Researcher: The target is an archaeal TFIIB-type domain-containing protein, possibly just one domain of it. Its site spans cysteine-bearing loops, a short strand and a helix, and the binder is a nanobody.

Target sequence: MGLSLPQLSCPECKGTLKYDPKSKSYICLNCGLMFSREELDDIKQRAFKLEEDERAKRHKEYLKWWFSKK

Starting nanobody: EVQLVESGGGLVQAGGSLRLSCAASGFTVSDYNMGWYRQAPGKQRVVVASIFSIGILAYPDSVKGRFTISRDNAKNTVYLQMNSLKPEDTAVYYCAKRKYRYYSDFHWGQGTQVTVSS

Computed backbone of the complex, before any changes:
């Protein structure tokens, strides 16, 4: 299994990332921020974990609301 | 209540330096992605530095090597050190807090003016 598609989008603005061999960096074509591949992987891994935690929190709040309706 | 207060702007000659501060309240800066943006007259607001919650720093090529973002977690404050300033850096600079997964969920400060004279 190869690369994940989310690694091609900018973690700041969702713009398309383009690899630049000269700088050995991924550069966002929209906002210009520059990242290494390892940085992109780390940022997206953290964002995924936070998203999963927030989804679980919203589910818990929904159940609490539901049971408080009487 | 989330609040961001920028300070440290001013008038400086080309080649000079300024340090901007962003004092945050209502949240812990190290838990979020934080950034500095600037807006010149007639132009859109653009990012010039980001610090991701995991400590990774990112810059566009136009300021890389001249600008440094940092944070002081004890003071709950984010900084932008700007060196080798150019007239092209003239803009209002904004500190921003961003929710980790929603790019449109920005909280902004009021901004601080930076003017670089030739």
């Amino acid at each position: 299994m190869g690369l994940s598609l989310p690694q091609l989008s900018c973690p700041e603005c969702k713009g398309t990332l383009k690899y630049d061999p000269k700088s050995k960096s991924y550069i966002c074509l929209n906002c210009g921020l520059m990242f290494s591949r390892e940085e992109l992987d780390d940022i997206k891994q953290r964002a995924f974990k936070l998203e999963e935690d927030e989804r679980a929190k919203r589910h818990k709040e929904y159940l609490k609301w539901w049971f408080s309706k009487k | 209540e989330v609040q961001l207060v920028e300070s440290g702007g001013g008038l400086v000659q080309a080649g000079g330096s300024l340090r901007l501060s962003c004092a945050a309240s209502g949240f812990t800066v190290s838990d979020y992605n934080m950034g500095w943006y600037r807006q010149a007259p007639g132009k859109q607001r653009v990012v010039v530095a980001s610090i991701f919650s995991i400590g990774i720093l990112a810059y566009p090529d136009s300021v890389k090597g001249r600008f440094t973002i940092s944070r002081d977690n004890a003071k709950n404050t984010v900084y932008l050190q700007m060196n080798s300033l150019k007239p092209e850096d003239t803009a209002v600079y904004y500190c921003a807090k961003r929710k980790y997964r929603y790019y449109s969920d920005f909280h902004w400060g009021q901004g601080t003016q930076v003017t670089v004279s030739s």

Modeller: Every structure and outcome here is a prediction, and none rests on a binding measurement. Residues are numbered sequentially along each chain, not by an antibody scheme.

Researcher: The first variant has p.Phe52Thr and p.Ala58Val in CDR2. Phe52 rests against target Pro11, Phe35 and Ile43, and Ala58 against target Leu33 and Phe35. How does it fare?

Modeller: It ranks far worse, with no reliable placement on the target, so the starting design remains the baseline. Threonine may cover too little of this hydrophobic patch, or valine may crowd it.

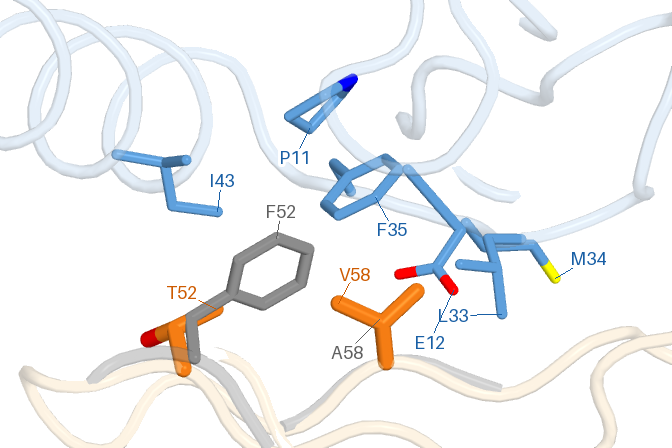
The variant with p.Phe52Thr and p.Ala58Val is laid onto the earlier pose, with old side chains gray, new ones orange and target residues, including Pro11, Leu33 and Phe35, blue. In every panel, a dashed line is a polar contact in that particular model; the text goes by what most predictions agree on, which may be fewer bonds.

Researcher: What about p.Ile54Arg with p.Arg101Lys? Ile54 in CDR2 touches Asp42, Ile43 and Arg46 on the target helix, and Arg101 in CDR3 forms a salt bridge with target Glu51.

Modeller: Predicted affinity is far lower, and no dependable pose emerges. One possible cause is the positive charge introduced beside target Arg46.

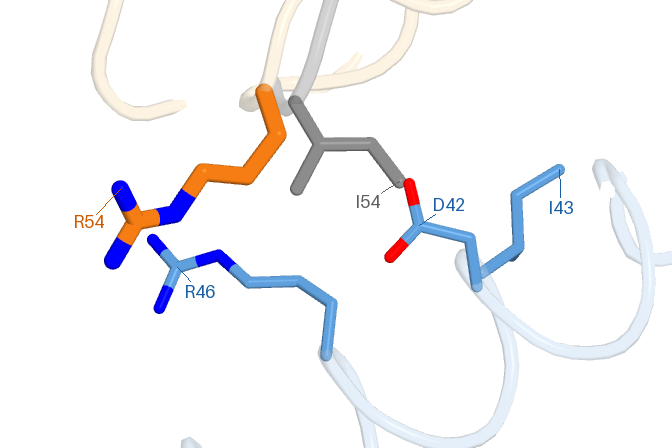
The substitution p.Ile54Arg is shown with target Asp42, Ile43 and Arg46.

Researcher: And p.Ser50Thr with p.Ile54Trp? Ser50 hydrogen-bonds to target Glu12, while Ile54 has those helix contacts.

Modeller: This variant ranks worse. Thr50 only grazes target Glu12 and Leu33, and binder Arg98 loses its hydrogen bond to the target Pro11 backbone. Trp54 hydrogen-bonds to target Asp42 and still meets Ile43 and Arg46, which apparently does not make up for those losses.

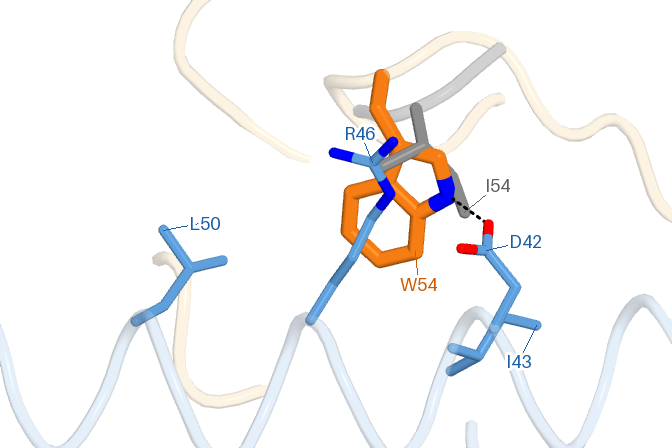
Target Asp42, Ile43, Arg46 and Leu50 appear with p.Ile54Trp.

Researcher: Next come p.Ser53Glu and p.Arg101His. Ser53 hardly reaches target Arg46, and Arg101 pairs with target Glu51.

Modeller: The variant is predicted to bind better and becomes the baseline. Glu53 forms a salt bridge with target Arg46, which binder Tyr100 now also touches. His101 contacts target Glu51 without a salt bridge, and binder Arg98 loses its bond to target Pro11. The new charge pair is the likely gain, though neither substitution is tested alone.

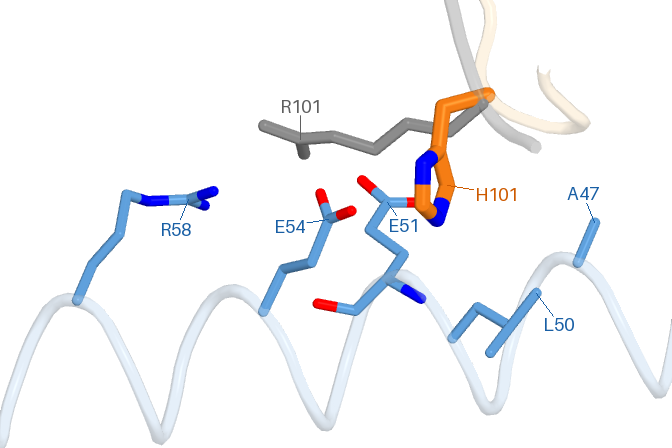
Here p.Arg101His is drawn with target Ala47, Leu50, Glu51 and Glu54.

Researcher: On that baseline, what do p.Ile54Tyr and p.Leu57Pro do? Ile54 still meets target Asp42, Ile43 and Arg46, and Leu57 just brushes target Glu39.

Modeller: They come out far behind in the prediction. Tyr54 lies against target Arg46 and Leu50, binder Glu53 loses its salt bridge, and Pro57 stays peripheral. The aromatic ring may disrupt the charge pair, and proline may also strain the backbone.

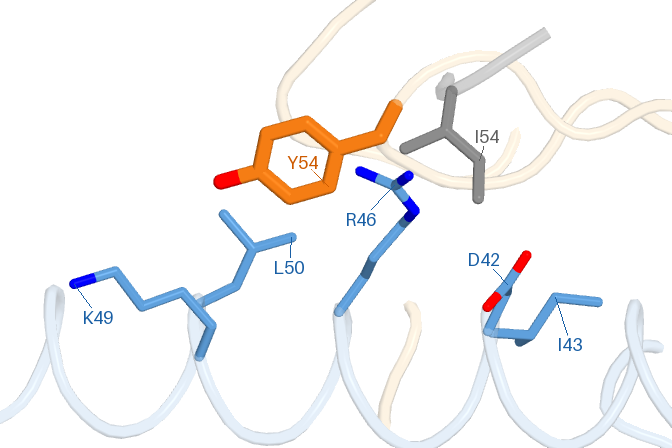
The close-up shows p.Ile54Tyr with target Asp42, Ile43, Arg46, Lys49 and Leu50.

Researcher: Suppose p.Ile54Tyr comes with p.Leu57Arg, replacing the same two residues.

Modeller: That also ranks far worse. Arg57 scarcely contacts target Glu39, Tyr54 again shifts toward target Leu50, and the Glu53 salt bridge again disappears. The repetition points toward the shared tyrosine without proving it responsible.

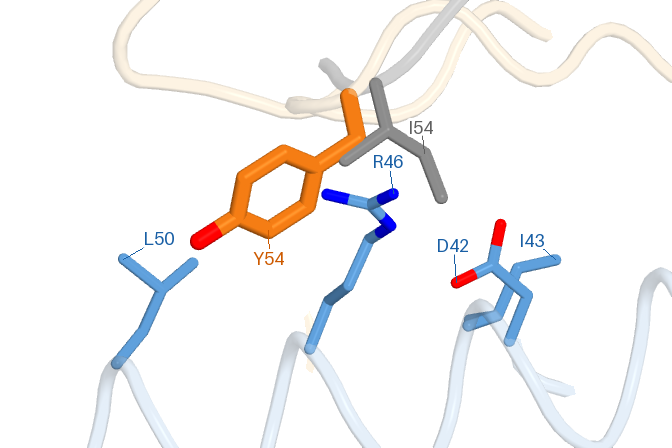
This view of p.Ile54Tyr includes target Asp42, Ile43, Arg46 and Leu50.

Researcher: In CDR3, Tyr100 lies along target Ile43, Arg46, Ala47 and Leu50, and His101 meets target Glu51. What happens with p.Tyr100Gly and p.His101Gly?

Modeller: The ranking is about the same, so the baseline stays. Both glycines skim target Leu50, and Gly101 also Ala47. The two rings seem to add little net benefit, despite their contacts.

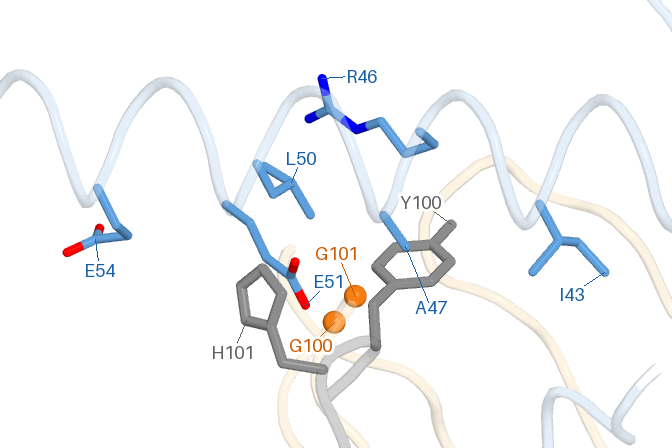
Both p.Tyr100Gly and p.His101Gly appear with target Arg46, Ala47, Leu50 and Glu51.

Researcher: And p.Tyr100Thr with p.His101Gly, at those same helix contacts?

Modeller: Predicted affinity is essentially unchanged, and neither is kept. Thr100 rests on target Leu50, while Gly101 grazes target Ala47. This again suggests that position 100 needs no large side chain.

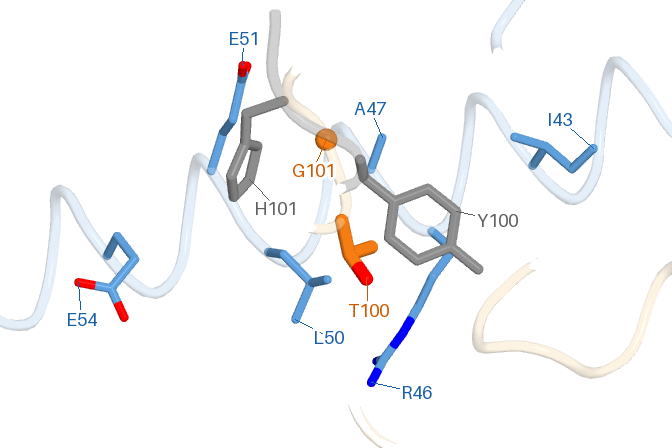
Target Arg46, Ala47, Leu50 and Glu51 accompany p.Tyr100Thr and p.His101Gly.

Researcher: How about p.Ile56Val and p.Tyr103Phe? Ile56 sits against target Glu39 and Ile43, and Tyr103 lightly touches target Lys14.

Modeller: The variant comes out level in the prediction and is not carried forward. Val56 keeps both contacts, and Phe103 settles against target Lys14. Both substitutions are conservative and probably preserve the fit.

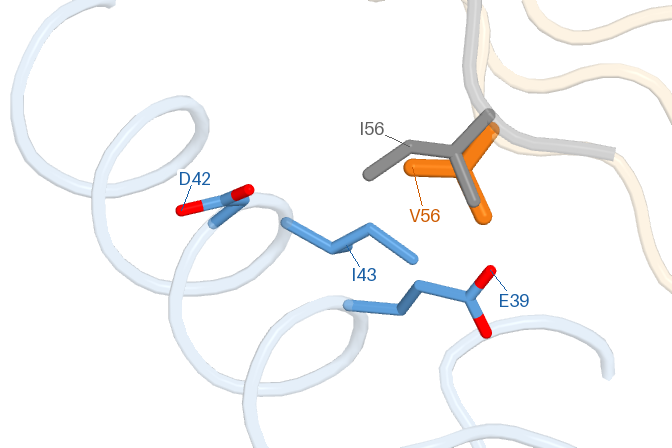
The substitution p.Ile56Val is drawn with target Glu39, Asp42 and Ile43.

Researcher: Take p.Ile54Trp with p.Tyr59Ile. Ile54 contacts the target helix, and Tyr59 in CDR2 shares a backbone-to-backbone hydrogen bond with target Met34.

Modeller: The pair is predicted to destabilize the complex greatly, leaving no trustworthy pose. Tryptophan may be too bulky, or isoleucine may disturb the pairing with the target strand.

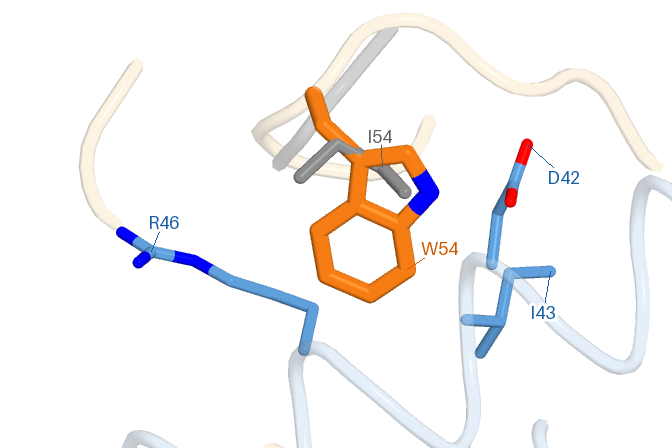
Laid onto the earlier pose, p.Ile54Trp appears with target Asp42, Ile43 and Arg46.

Researcher: What of p.Ile56Asp and p.Arg98His? Ile56 touches target Glu39 and Ile43, and Arg98 in CDR3 forms a salt bridge with target Glu12.

Modeller: This variant is predicted to bind far worse and cannot be placed with confidence. Aspartate would bring negative charge beside target Glu39, and a mostly neutral histidine would probably lose the salt bridge. Either could be responsible.

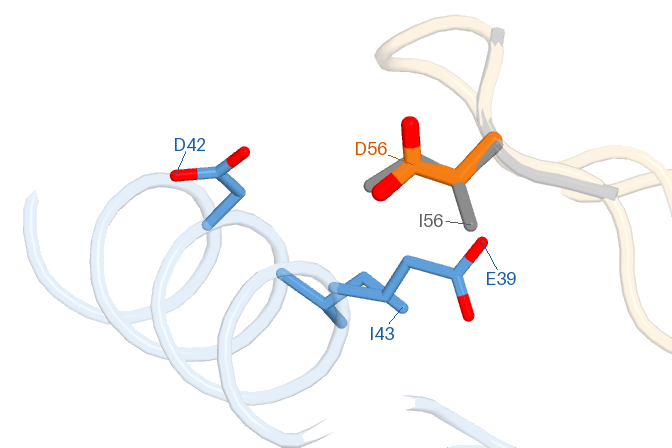
An overlay on the earlier pose shows p.Ile56Asp with target Glu39, Asp42 and Ile43.

Researcher: Now p.Ile56Val joins p.Tyr59Asn, changing that same helix contact and the residue bonded to target Met34.

Modeller: It ranks far worse, with no reliable pose. Val56 is tolerated alongside Phe103, so suspicion falls on Asn59. The backbone bond does not explain this, since asparagine could make it too.

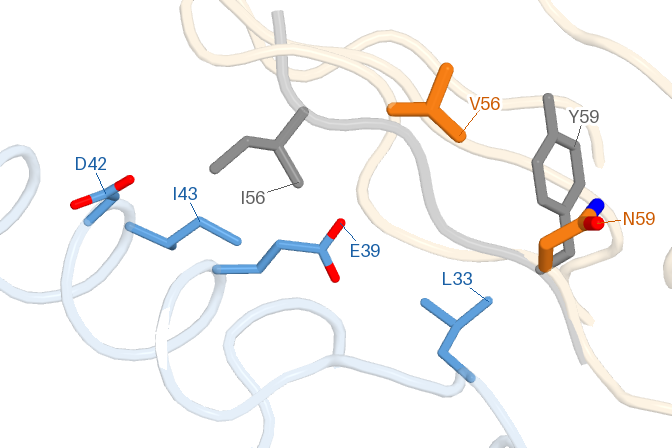
Both p.Ile56Val and p.Tyr59Asn are laid onto the earlier pose, with target Leu33, Glu39, Asp42 and Ile43.

Researcher: And p.Tyr59Met with p.Tyr102Glu? Tyr59 has its backbone bond, and Tyr102 in CDR3 leans on target Lys14.

Modeller: Predicted affinity is much lower, and the pose is uncertain. Every variant replacing Tyr59 behaves this way, so its ring may support the nanobody's local shape, although Glu102 could also be repelled by target Glu12.

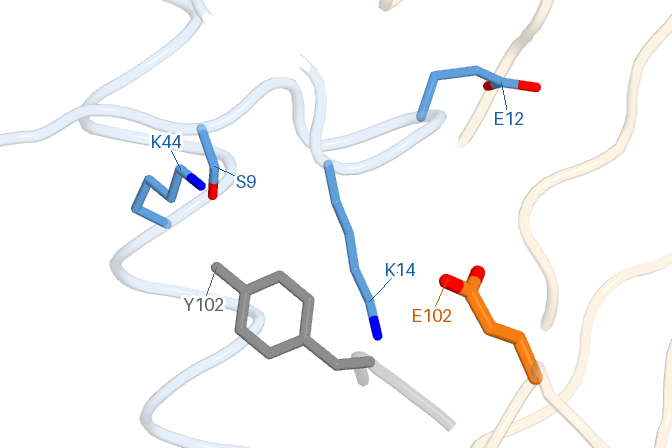
Superimposed on the earlier pose, p.Tyr102Glu is shown with target Ser9, Glu12, Lys14 and Lys44.

Researcher: Consider p.Glu53Ser and p.Tyr100Gly. Glu53 pairs with target Arg46, and Tyr100 lies along the target helix.

Modeller: They come out behind in the prediction. Ser53 hardly reaches target Arg46 and Gly100 brushes target Glu12, while binder His101 gains hydrogen bonds to the backbone of target Pro11 and Glu12. Since Gly100 is tolerated alongside Gly101, the lost salt bridge is the likelier cause.

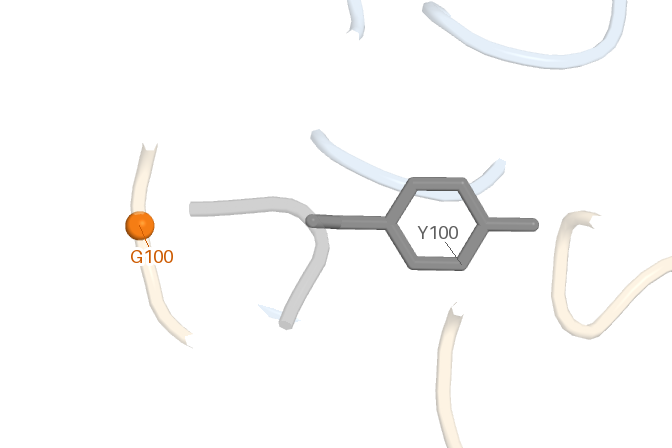
The old binder is laid onto the new pose at p.Tyr100Gly, with no target residue close enough to draw.

Researcher: What do p.Arg98Lys and p.Tyr102Asp do? Arg98 pairs with target Glu12, and Tyr102 contacts target Lys14.

Modeller: They rank about even with the baseline, which stays. Lys98 keeps the salt bridge, and Asp102 makes no lasting contact. A positive charge seems sufficient at 98, and the ring at 102 looks dispensable.

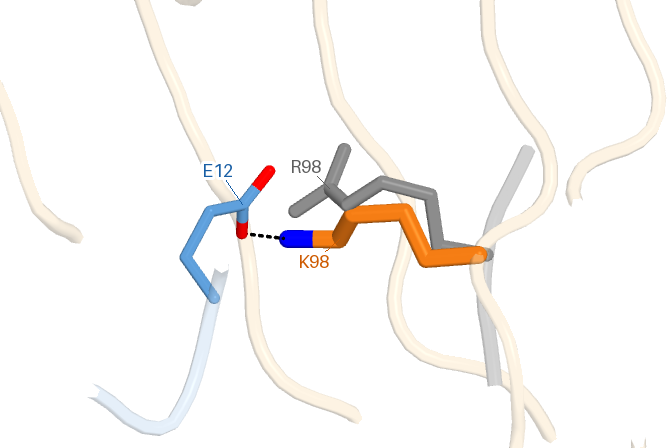
Target Glu12 is shown with p.Arg98Lys.

Researcher: How about p.Glu53Ser with p.Ile54Thr? Both old residues meet target Arg46, and Ile54 also touches target Asp42 and Ile43.

Modeller: The variant is predicted to bind worse. The salt bridge goes, Thr54 retains only target Arg46, and binder Tyr100 loses target Ile43 and Arg46. Lost charge pairing and thinner packing may both contribute.

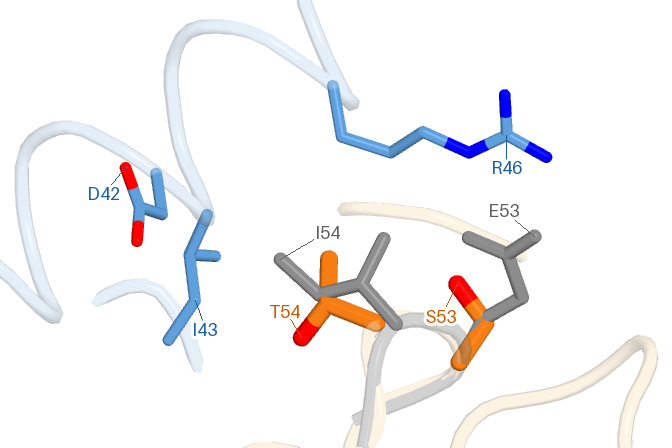
Here p.Ile54Thr and p.Glu53Ser appear with target Asp42, Ile43 and Arg46.

Researcher: Next are p.Tyr100Ala and p.Tyr102Lys. Tyr100 covers target Ile43, Arg46, Ala47 and Leu50, and Tyr102 meets target Lys14.

Modeller: This ranks better and becomes the baseline. Ala100 only skims target Ala47 and Leu50, and Lys102 target Glu54. However, binder Arg98 regains its bond to the target Pro11 backbone, binder Tyr103 contacts that proline, and binder His101 lies more broadly on the helix. Removing the rings may let CDR3 settle differently, though the credit cannot be divided.

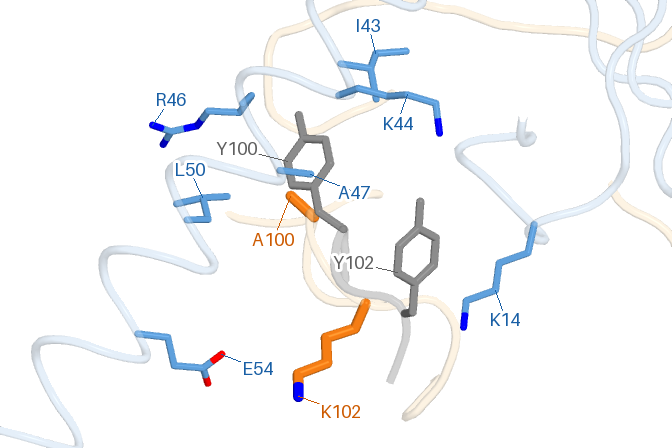
The substitutions p.Tyr100Ala and p.Tyr102Lys are drawn with target Lys14, Ala47, Leu50 and Glu54.

Researcher: And p.Glu53Arg with p.His101Gly? Glu53 pairs with target Arg46, while His101 now touches target Ala47, Leu50 and Glu51 and hydrogen-bonds to target Glu54.

Modeller: They fall far behind in the prediction. Arg53 rests on target Leu50, Gly101 has no stable contact, and binder Tyr103 loses target Glu12 and Cys13. Repulsion from target Arg46 is a plausible cause. Gly101 is tolerated in earlier variants, but histidine may matter more on this baseline.

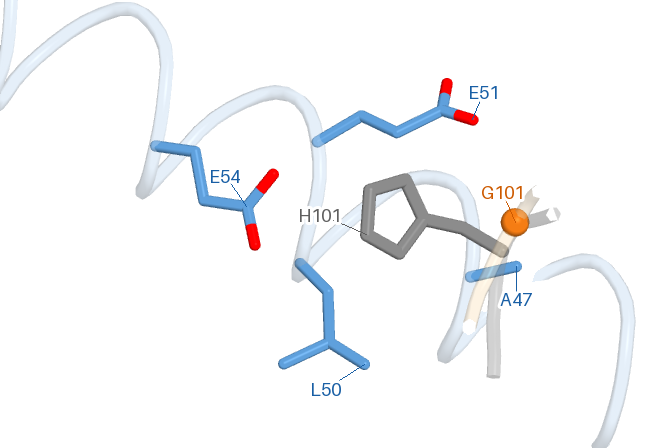
The close-up shows p.His101Gly with target Ala47, Leu50, Glu51 and Glu54.

Researcher: Which design is best overall?

Modeller: The one carrying p.Ser53Glu, p.Tyr100Ala, p.Arg101His and p.Tyr102Lys. It ranks far better than the start, and its predicted interface is moderately confident.

Final sequence: EVQLVESGGGLVQAGGSLRLSCAASGFTVSDYNMGWYRQAPGKQRVVVASIFEIGILAYPDSVKGRFTISRDNAKNTVYLQMNSLKPEDTAVYYCAKRKAHKYSDFHWGQGTQVTVSS

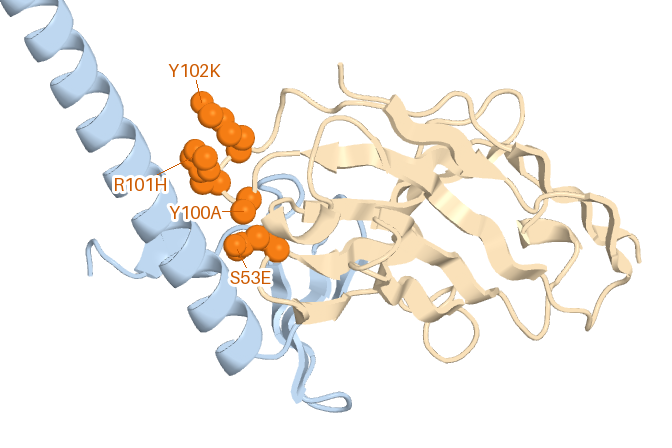
The final complex shows the target in pale blue and the binder in pale orange, with side chains that differ from the start as orange spheres.

Researcher: What does this target want from a binder?

Modeller: The predictions favor a closely fitting hydrophobic CDR2, with Phe52, Ile54, Ile56 and Ala58 covering the patch around target Leu33, Phe35 and Ile43. Valine appears acceptable at 56, and Tyr59 is best retained beside the target strand. They also favor an acidic residue at 53 facing target Arg46, and arginine or lysine at 98 facing target Glu12, which takes hydrogen bonds from binder Tyr37 and Ser50 as well. CDR3 is more permissive: positions 100 and 102 need no rings, and the best design places His101 on the target helix and Tyr103 on the target loop.

With the caution that all substitutions come in pairs, the predictions argue against aromatic residues or arginine at 54, positive charge at 53, negative charge at 56, and disturbing the fit of Phe52 and Ala58.